# Interface edits in a nanobody designed against a viral PD-(D/E)XK endonuclease-like domain-containing protein

The starting design is a 125-residue nanobody (VHH) modelled with its CDR2 and CDR3 loops against a viral PD-(D/E)XK endonuclease-like domain-containing protein.

Target sequence, possibly a single domain: MGLMSDPAIEAVERSLPYEYEADEVMADVAVRVAREVLKPIRELHQPGYGYKLPRTESSRPESFCKHCEVKWPCATAKLIYSAEELER

Starting design: DVQLVESGGGLVQPGGSLRLSCAASGRTSSIRVMGWFRQAPGKEREFVVAIGRRDWIKDAVSLEGRFTISRDNAKNTVYLQINSLRPEDTAVYYCASSTNVPGGDWSDEGYFDYWGQGTLVTVSS

Co-folded model of the target and the binder:
Amino acid sequence: MGLMSDPAIEAVERSLPYEYEADEVMADVAVRVAREVLKPIRELHQPGYGYKLPRTESSRPESFCKHCEVKWPCATAKLIYSAEELER
Amino acid sequence: DVQLVESGGGLVQPGGSLRLSCAASGRTSSIRVMGWFRQAPGKEREFVVAIGRRDWIKDAVSLEGRFTISRDNAKNTVYLQINSLRPEDTAVYYCASSTNVPGGDWSDEGYFDYWGQGTLVTVSS
């Protein structure tokens, strides 16, 4: 389960040179920008709750990505949602 | 630029079954989700079921699986099979389609941008 506590924070951390200690204001702005970049992608890849056809008596509702139409989370969602968000 | 035409409504006895059809024409390749809503006399229109392009469906929990959606892609048509009909299922049934991104709420009327004129289902008592 690749544990991404917060993809925006991790992206900022990856972008910094080794041993760099960013100004707290600059880091906050960078995280906010990263979240704005992810926002339209997150809007596209949203969980739904339903069934895959064909439906049988053993079928149970489950979460699926409404864009990819695969079981939730889709590959993209694993990259852009935190582990906590994906537990839904 | 999508046109939807429902058919198959009529008068049925309680416990009976009915199959509604919704034929889509126009820019059908732009359709992302198709669904069914219904409106009983004096009530607000309510969600019944919707289907995505890869056959995932969302249905209204309150209808307990009595309503089954299917699709024939060769005919650009979706069907609504209604089983074990009850007098409270009496309503005008509307087909709807959406060209919006599928991340929206498939049970929300506002998600759907094209609507049919409706077909009346009457369940006698």
């Amino acid at each position: 389960m690749g544990l991404m506590s917060d993809p925006a924070i991790e992206a900022v951390e990856r972008s910094l040179p080794y041993e760099y200690e960013a100004d707290e204001v600059m880091a906050d702005v960078a995280v906010r920008v990263a979240r704005e970049v992810l926002k339209p992608i997150r809007e596209l890849h949203q969980p739904g709750y339903g069934y895959k056809l064909p439906r049988t008596e053993s079928s149970r509702p489950e979460s699926f990505c409404k864009h990819c139409e695969v079981k939730w989370p889709c590959a993209t969602a694993k990259l852009i949602y935190s582990a906590e968000e994906l537990e839904r | 630029d999508v046109q939807l035409v429902e058919s198959g409504g009529g008068l049925v006895q309680p416990g009976g079954s009915l199959r509604l059809s919704c034929a889509a024409s126009g820019r059908t390749s732009s359709i992302r989700v198709m669904g069914w809503f219904r409106q009983a006399p004096g009530k607000e229109r309510e969600f019944v079921v919707a289907i995505g392009r890869r056959d995932w469906i969302k249905d209204a929990v309150s209808l307990e699986g009595r309503f089954t959606i299917s699709r024939d892609n060769a005919k650009n048509t979706v069907y609504l099979q209604i089983n074990s009909l009850r007098p409270e299922d009496t309503a005008v049934y509307y087909c709807a389609s959406s060209t919006n991104v599928p991340g929206g709420d498939w049970s929300d009327e506002g998600y759907f941008d094209y609507w049919g004129q409706g077909t009346l289902v009457t369940v006698s008592s």

All structures and outcomes here are computed predictions, untested by experiment. Numbering is sequential along each chain, without an antibody numbering scheme, and target residues are always labelled as such.

In CDR2, Trp56 lies across target Gly50, Tyr51, Lys52, Glu62, Phe64, Glu69 and Lys71. Its neighbours Asp55 and Ile57 pair with the target backbone, while main-chain groups from Arg53 to Trp56 hydrogen-bond to target Glu69. CDR3 gathers around target Lys66. Each mutant is built from and compared with the parent sequence, meaning the best design up to that point.

## The CDR2 and CDR3 contact surface

Trp56Tyr+Trp106Gln replaces the broad CDR2 contact together with a CDR3 ring resting on target Phe64 and Lys66. According to the prediction, this mutant binds far worse than the parent sequence. No reliable pose emerges. Lost aromatic surface is a plausible cause, but the two edits cannot be separated.

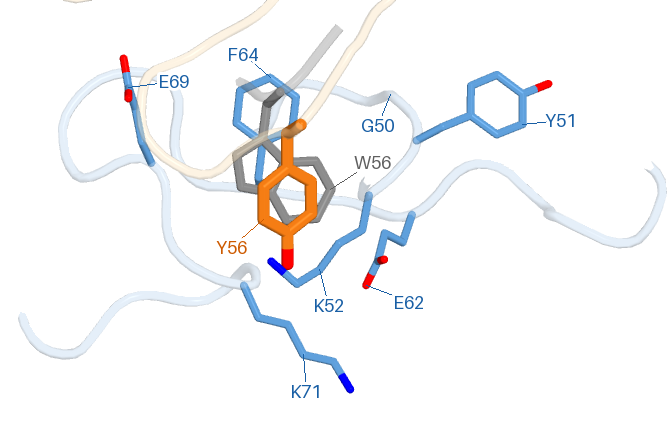
Trp56Tyr, with the old side chain gray, the new one orange and target residues, including Tyr51, Phe64 and Glu69, blue. The close-ups each come from a single predicted structure, whose polar contacts are dashed; the text counts only contacts that most of the models share.

Arg54Tyr+Asp55Ile alters Arg54, which hydrogen-bonds to target Lys52, Cys68 and Glu69, and Asp55, which meets target Leu53 and Glu69. Carrying both edits, the binder is predicted to engage the target far less readily. Its placement becomes uncertain; adjacent bulky, hydrophobic residues may distort the turn that presents these backbone bonds.

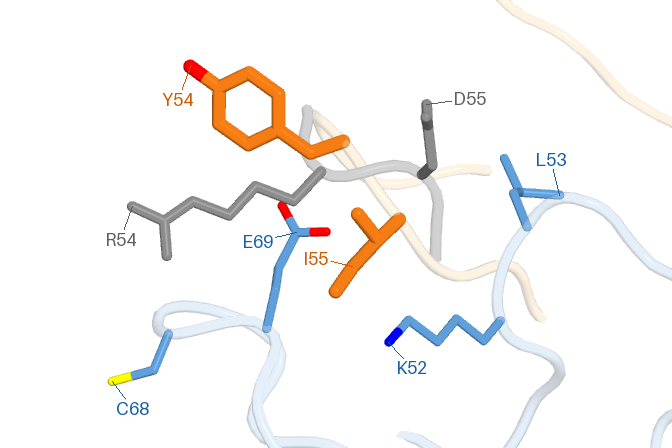
Arg54Tyr+Asp55Ile beside target Lys52, Leu53, Cys68 and Glu69.

Trp56Val+Gly103Gln changes the central tryptophan and a glycine whose backbone bonds to target Lys66. When the pair is introduced, the modelled complex is far weaker. There is no dependable structure to inspect, although valine probably covers too little of the surface under the indole ring.

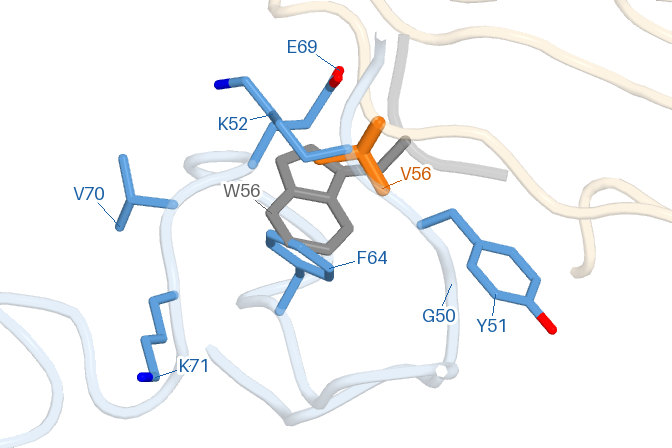
Trp56Val among target Tyr51, Lys52, Phe64 and Glu69.

Pro102Ser edits a CDR3 residue lying against target Lys66 and His67. Introduced into this binder, it is a predicted improvement for binding. Ser102 only grazes target Glu43 and Leu44, and Val101 leaves that leucine, but Arg32 and Gly103 gain hydrogen bonds to the backbones of target His67 and Glu43, respectively. Removing proline's constraint may let the loop settle more favorably. The edit is carried forward.

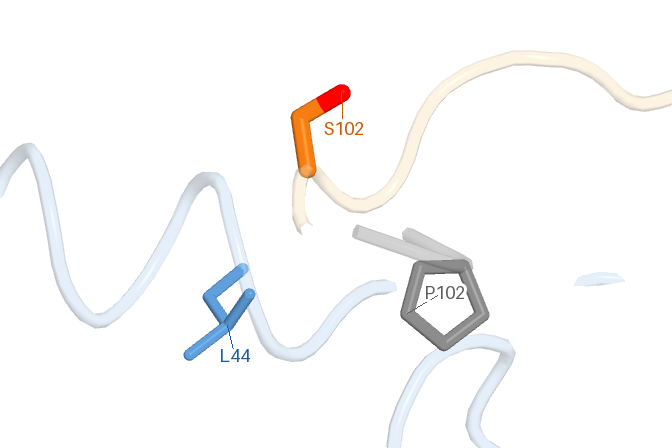
Pro102Ser near target Leu44, with the earlier binder laid onto the mutant's pose.

Lys58Val replaces a lysine that just brushes target Tyr49. This mutant is expected to bind more tightly than the parent sequence. Val58 rests on target Phe64, and the Val101 backbone gains a hydrogen bond to target His67. A nonpolar side chain probably suits the phenyl ring better than a charged one. Val58 joins Ser102 in the parent sequence.

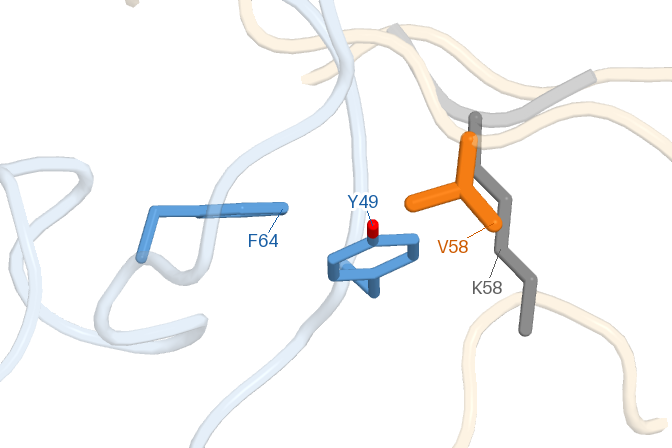
Lys58Val with target Tyr49 and Phe64.

## Around target Glu69 and Lys66

Arg54Gly removes a side chain that lies along target Glu69 and bonds to the backbone of target Cys68. With it in place, predicted binding stays about level, and the parent sequence is retained. Those contacts disappear, as does packing between Trp106 and target Glu69, but Gly54 keeps the backbone bonds to target Lys52 and Glu69. The main chain seems to matter most here.

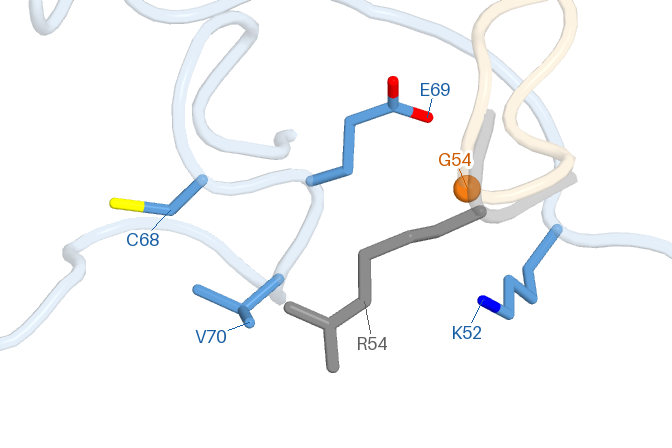
Arg54Gly beside target Lys52, Cys68, Glu69 and Val70.

Ile51Trp+Trp56Arg changes a residue in marginal contact with target Leu53, along with the central tryptophan. According to the prediction, the mutant binds far worse than the parent sequence. The model cannot place it reliably. Flexible, charged arginine is probably a poor substitute for an indole, though bulk at position 51 could also contribute.

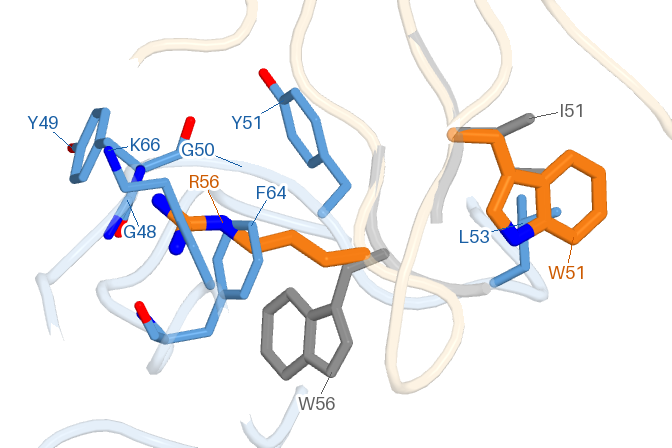
Ile51Trp+Trp56Arg laid onto the earlier design's pose, near target Tyr49, Tyr51, Leu53 and Phe64.

Gly104Phe adds a ring where the backbone bonds to target Lys66. So edited, the binder is predicted to engage the target much as before. Phe104 keeps that bond and adds no packing, while Arg54 loses its bond to target Lys52. The ring apparently finds no partner, and it is not adopted.

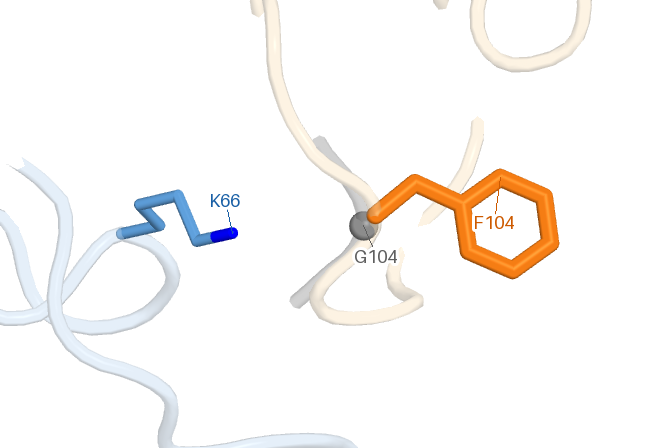
Gly104Phe next to target Lys66.

Arg54Ser+Val58Met alters the side chains meeting target Cys68 and Glu69, and target Phe64, respectively. When both are introduced, the computed complex is about equally tight, leaving the parent sequence unchanged. Ser54 keeps its backbone bonds and packing, and Met58 still touches target Phe64, although Val101 and Gly103 lose hydrogen bonds. Both replacements seem able to fill the old roles.

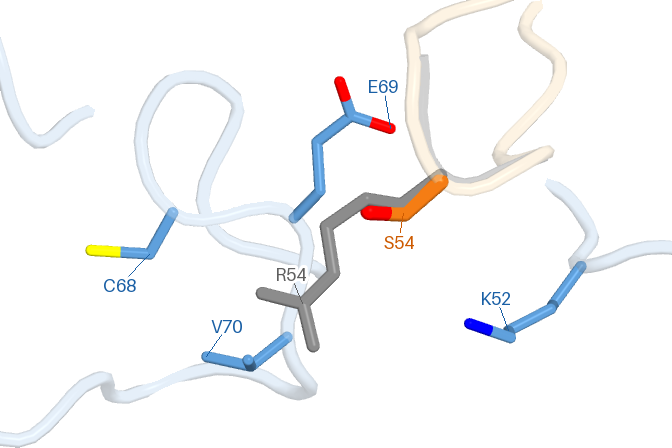
Arg54Ser with target Lys52, Cys68, Glu69 and Val70.

Arg54Ala trims the same arginine, which spans target Lys52, Cys68 and Glu69, to a methyl group. In this binder it is a roughly neutral change for predicted binding and is not kept. Ala54 retains packing and a backbone bond with target Glu69, while Val101 and Gly103 again lose hydrogen bonds. As with glycine and serine, the surviving bond to this glutamate may be sufficient.

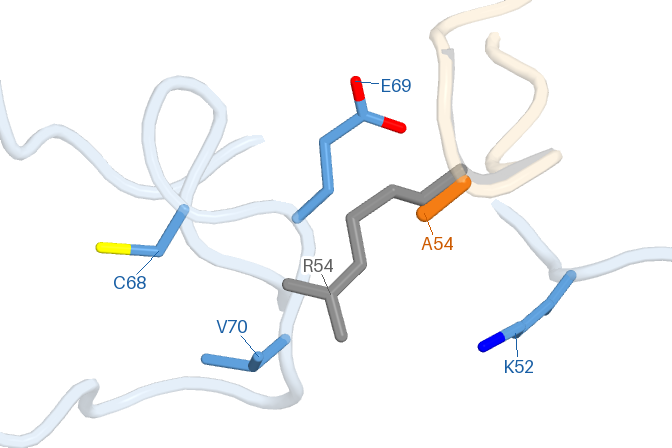
Arg54Ala near target Lys52, Cys68, Glu69 and Val70.

## Along the target strands

Trp56Val, now alone, removes the ring that stretches from target Tyr51 to Phe64 and Lys71 and bonds to the backbone of target Glu69. The mutant is expected to bind far less tightly than the parent sequence. Val56 reaches only target Phe64 and Glu69, and both Gly103 and Trp106 lose hold of target Lys66. This isolates the importance of Trp56, whose broad face may also help position CDR3.

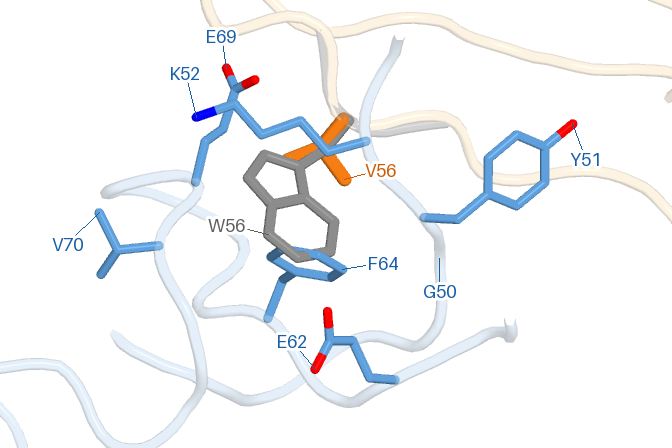
Trp56Val against target Tyr51, Glu62, Phe64 and Glu69.

Ile57Val+Gly104Asn edits Ile57, which pairs with the backbone of target Tyr51 and touches target Leu53, and Gly104, which bonds to target Lys66. With both in place, predicted binding rises. Those contacts persist, Val57 adds packing against target Tyr51, and Asp105 forms a salt bridge with target Lys66; Arg54 and Val101 each give up a backbone bond. Either the closer fit or the charge pairing could explain the gain, so neither edit takes sole credit. Both enter the parent sequence.

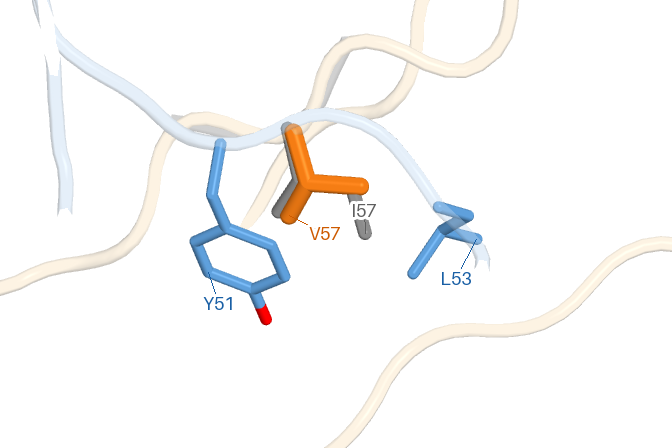
Ile57Val with target Tyr51 and Leu53.

Val57Trp enlarges the residue now resting on target Tyr51 and Leu53. According to the prediction, this mutant binds worse than the parent sequence. Trp57 keeps those contacts and reaches target Arg55, and Ile51 and Asn104 also gain contacts. However, target Lys66 loses its Gly103 hydrogen bond and Asp105 salt bridge, suggesting that the large ring shifts the binder at CDR3's expense.

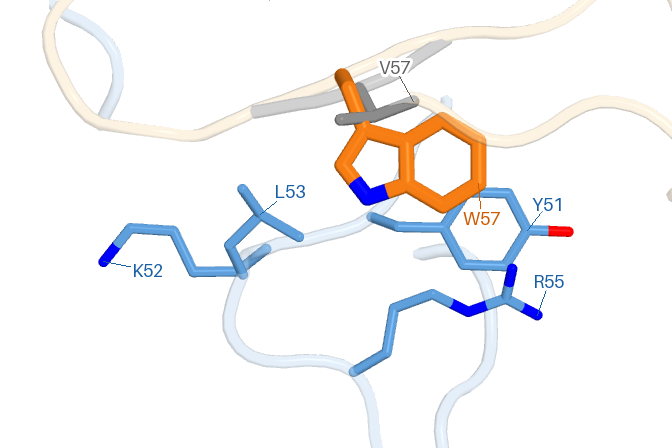
Val57Trp beside target Tyr51, Lys52, Leu53 and Arg55.

## The CDR2 turn and the nearby tryptophans

Gly52Glu puts an acidic side chain where glycine only skims target Glu69. Bearing this edit, the binder is predicted to engage the target far less readily. Glu52 presses against the like-charged target Glu69, which forms salt bridges with Arg32 and Arg53 but loses its bonds to the Arg53 and Arg54 backbone. Arg32 also releases target His67. Repulsion and crowding probably dislodge the target carboxylate from the turn.

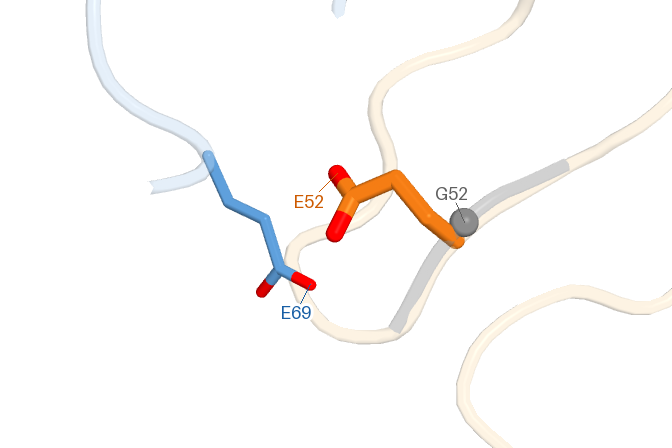
Gly52Glu next to target Glu69.

Trp56His+Trp106Glu replaces the central tryptophan and the CDR3 ring now touching target Phe64, Lys66 and Glu69. When these edits are introduced, the modelled complex is far weaker. No trustworthy pose results. Histidine offers less surface and glutamate may repel target Glu69, but their separate effects are unknown.

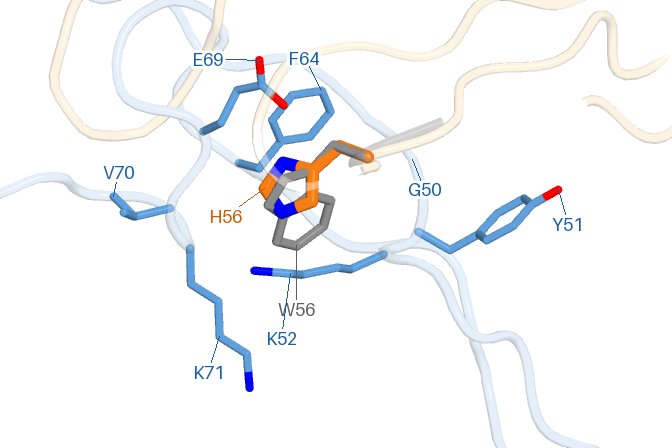
Trp56His laid onto the earlier design's pose, among target Tyr51, Phe64, Glu69 and Lys71.

Arg32Thr+Gly52Asp changes the CDR1 arginine bonded to target His67 and the glycine beside target Glu69. Introduced into this binder, the pair is a large setback for predicted binding. Thr32 makes no lasting contact, and Asp52 brings negative charge against target Glu69, which loses its Arg53 backbone bond and Trp106 packing. The Asp105 salt bridge also breaks. The resemblance to Gly52Glu implicates aspartate, without excluding a cost from threonine.

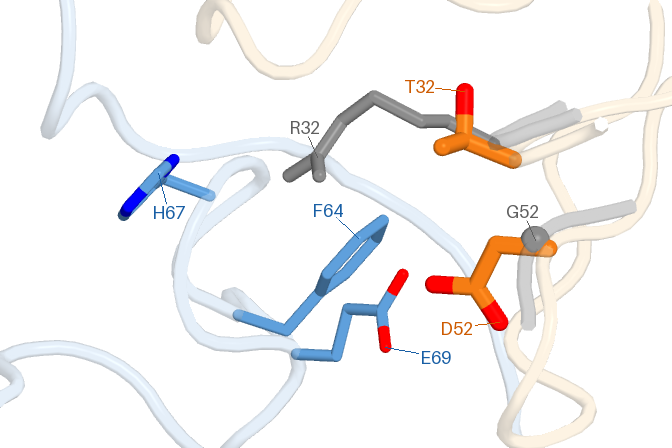
Arg32Thr+Gly52Asp with target Phe64, His67 and Glu69.

Gly52Ala+Trp56Tyr edits the same glycine and the central tryptophan, both adjoining target Glu69. The mutant is expected to bind less tightly than the parent sequence. Ala52 contacts target Glu69, while Tyr56 covers much of the old patch and hydrogen-bonds to target Glu62. The ring's contacts with target Gly50, Lys71 and the Glu69 backbone are lost, as is the Asp105 salt bridge. Tyrosine seems a partial substitute, though alanine may share the cost.

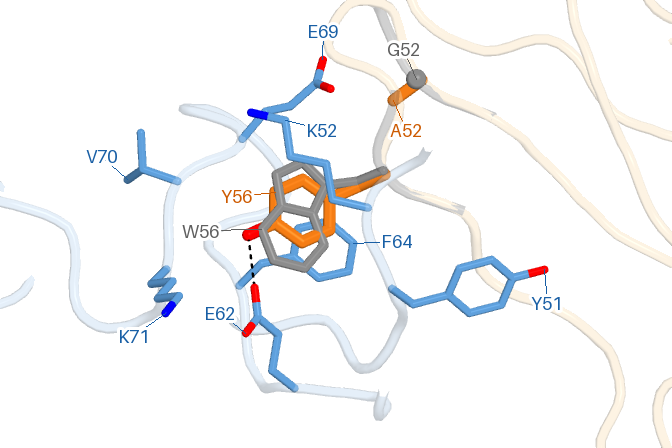
Gly52Ala+Trp56Tyr among target Tyr51, Glu62, Phe64 and Glu69.

Ile51Tyr+Gly52Ser alters residues in faint contact with target Leu53 and Glu69, respectively. With both in place, predicted binding falls sharply. The new tyrosine finds no steady partner. Ser52 hydrogen-bonds to target Glu69, but the Arg53 backbone no longer does, and Arg32 and Trp56 lose target His67 and Lys71, respectively. Even an uncharged side chain at position 52 may disturb the turn, although this mutant does not isolate it.

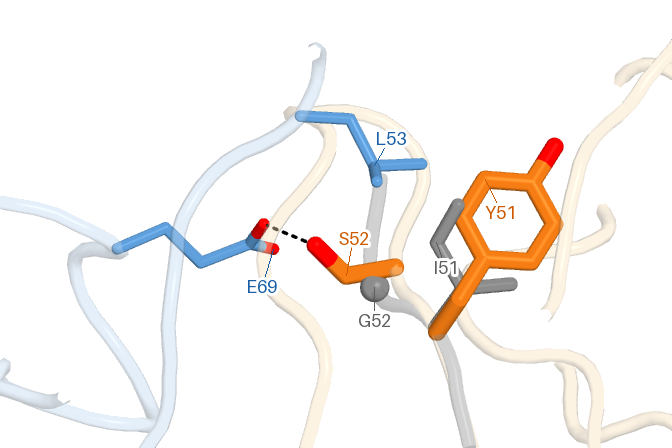
Ile51Tyr+Gly52Ser near target Leu53 and Glu69.

## The whole interface

The best design carries Ile57Val+Lys58Val+Pro102Ser+Gly104Asn. It has a confidently modelled interface and is predicted to bind far better than the starting design.

Final design: DVQLVESGGGLVQPGGSLRLSCAASGRTSSIRVMGWFRQAPGKEREFVVAIGRRDWVVDAVSLEGRFTISRDNAKNTVYLQINSLRPEDTAVYYCASSTNVSGNDWSDEGYFDYWGQGTLVTVSS

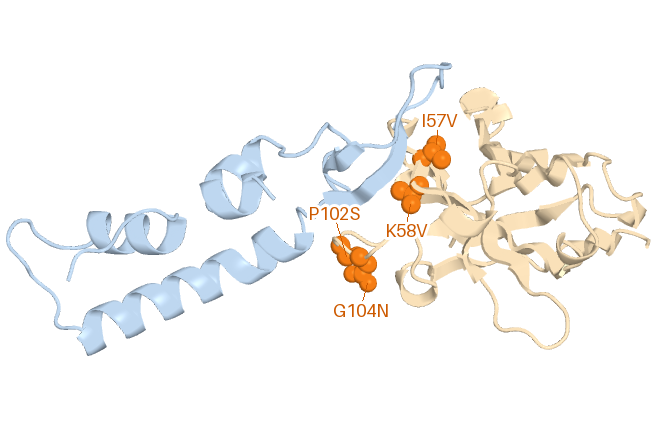
The final complex, with the target pale blue, the binder pale orange and side chains that differ from the start as orange spheres.

The predictions favor a binder centred on Trp56, whose broad ring spans the target strands and Glu69. Every mutant lacking it fares worse. Beside it, they favor a compact hydrophobic residue at 57, against target Tyr51 and Leu53, and a nonpolar one such as valine or methionine at 58, against target Phe64. Glycine at 52 appears to leave room for target Glu69 to meet the CDR2 backbone, while position 54 accepts small residues as well as arginine.

In CDR3, the predictions favor serine over proline at 102 and a loop that holds target Lys66 through the backbone at 103 and 104 and the Asp105 carboxylate. Position 104 tolerates varied side chains. Retaining Arg32, Asp55, Gly103 and Trp106 is prudent, though each is edited only in combination. The changes to avoid are a smaller residue at 56, a bulky ring at 57, and a side chain at 52, especially an acidic one facing target Glu69.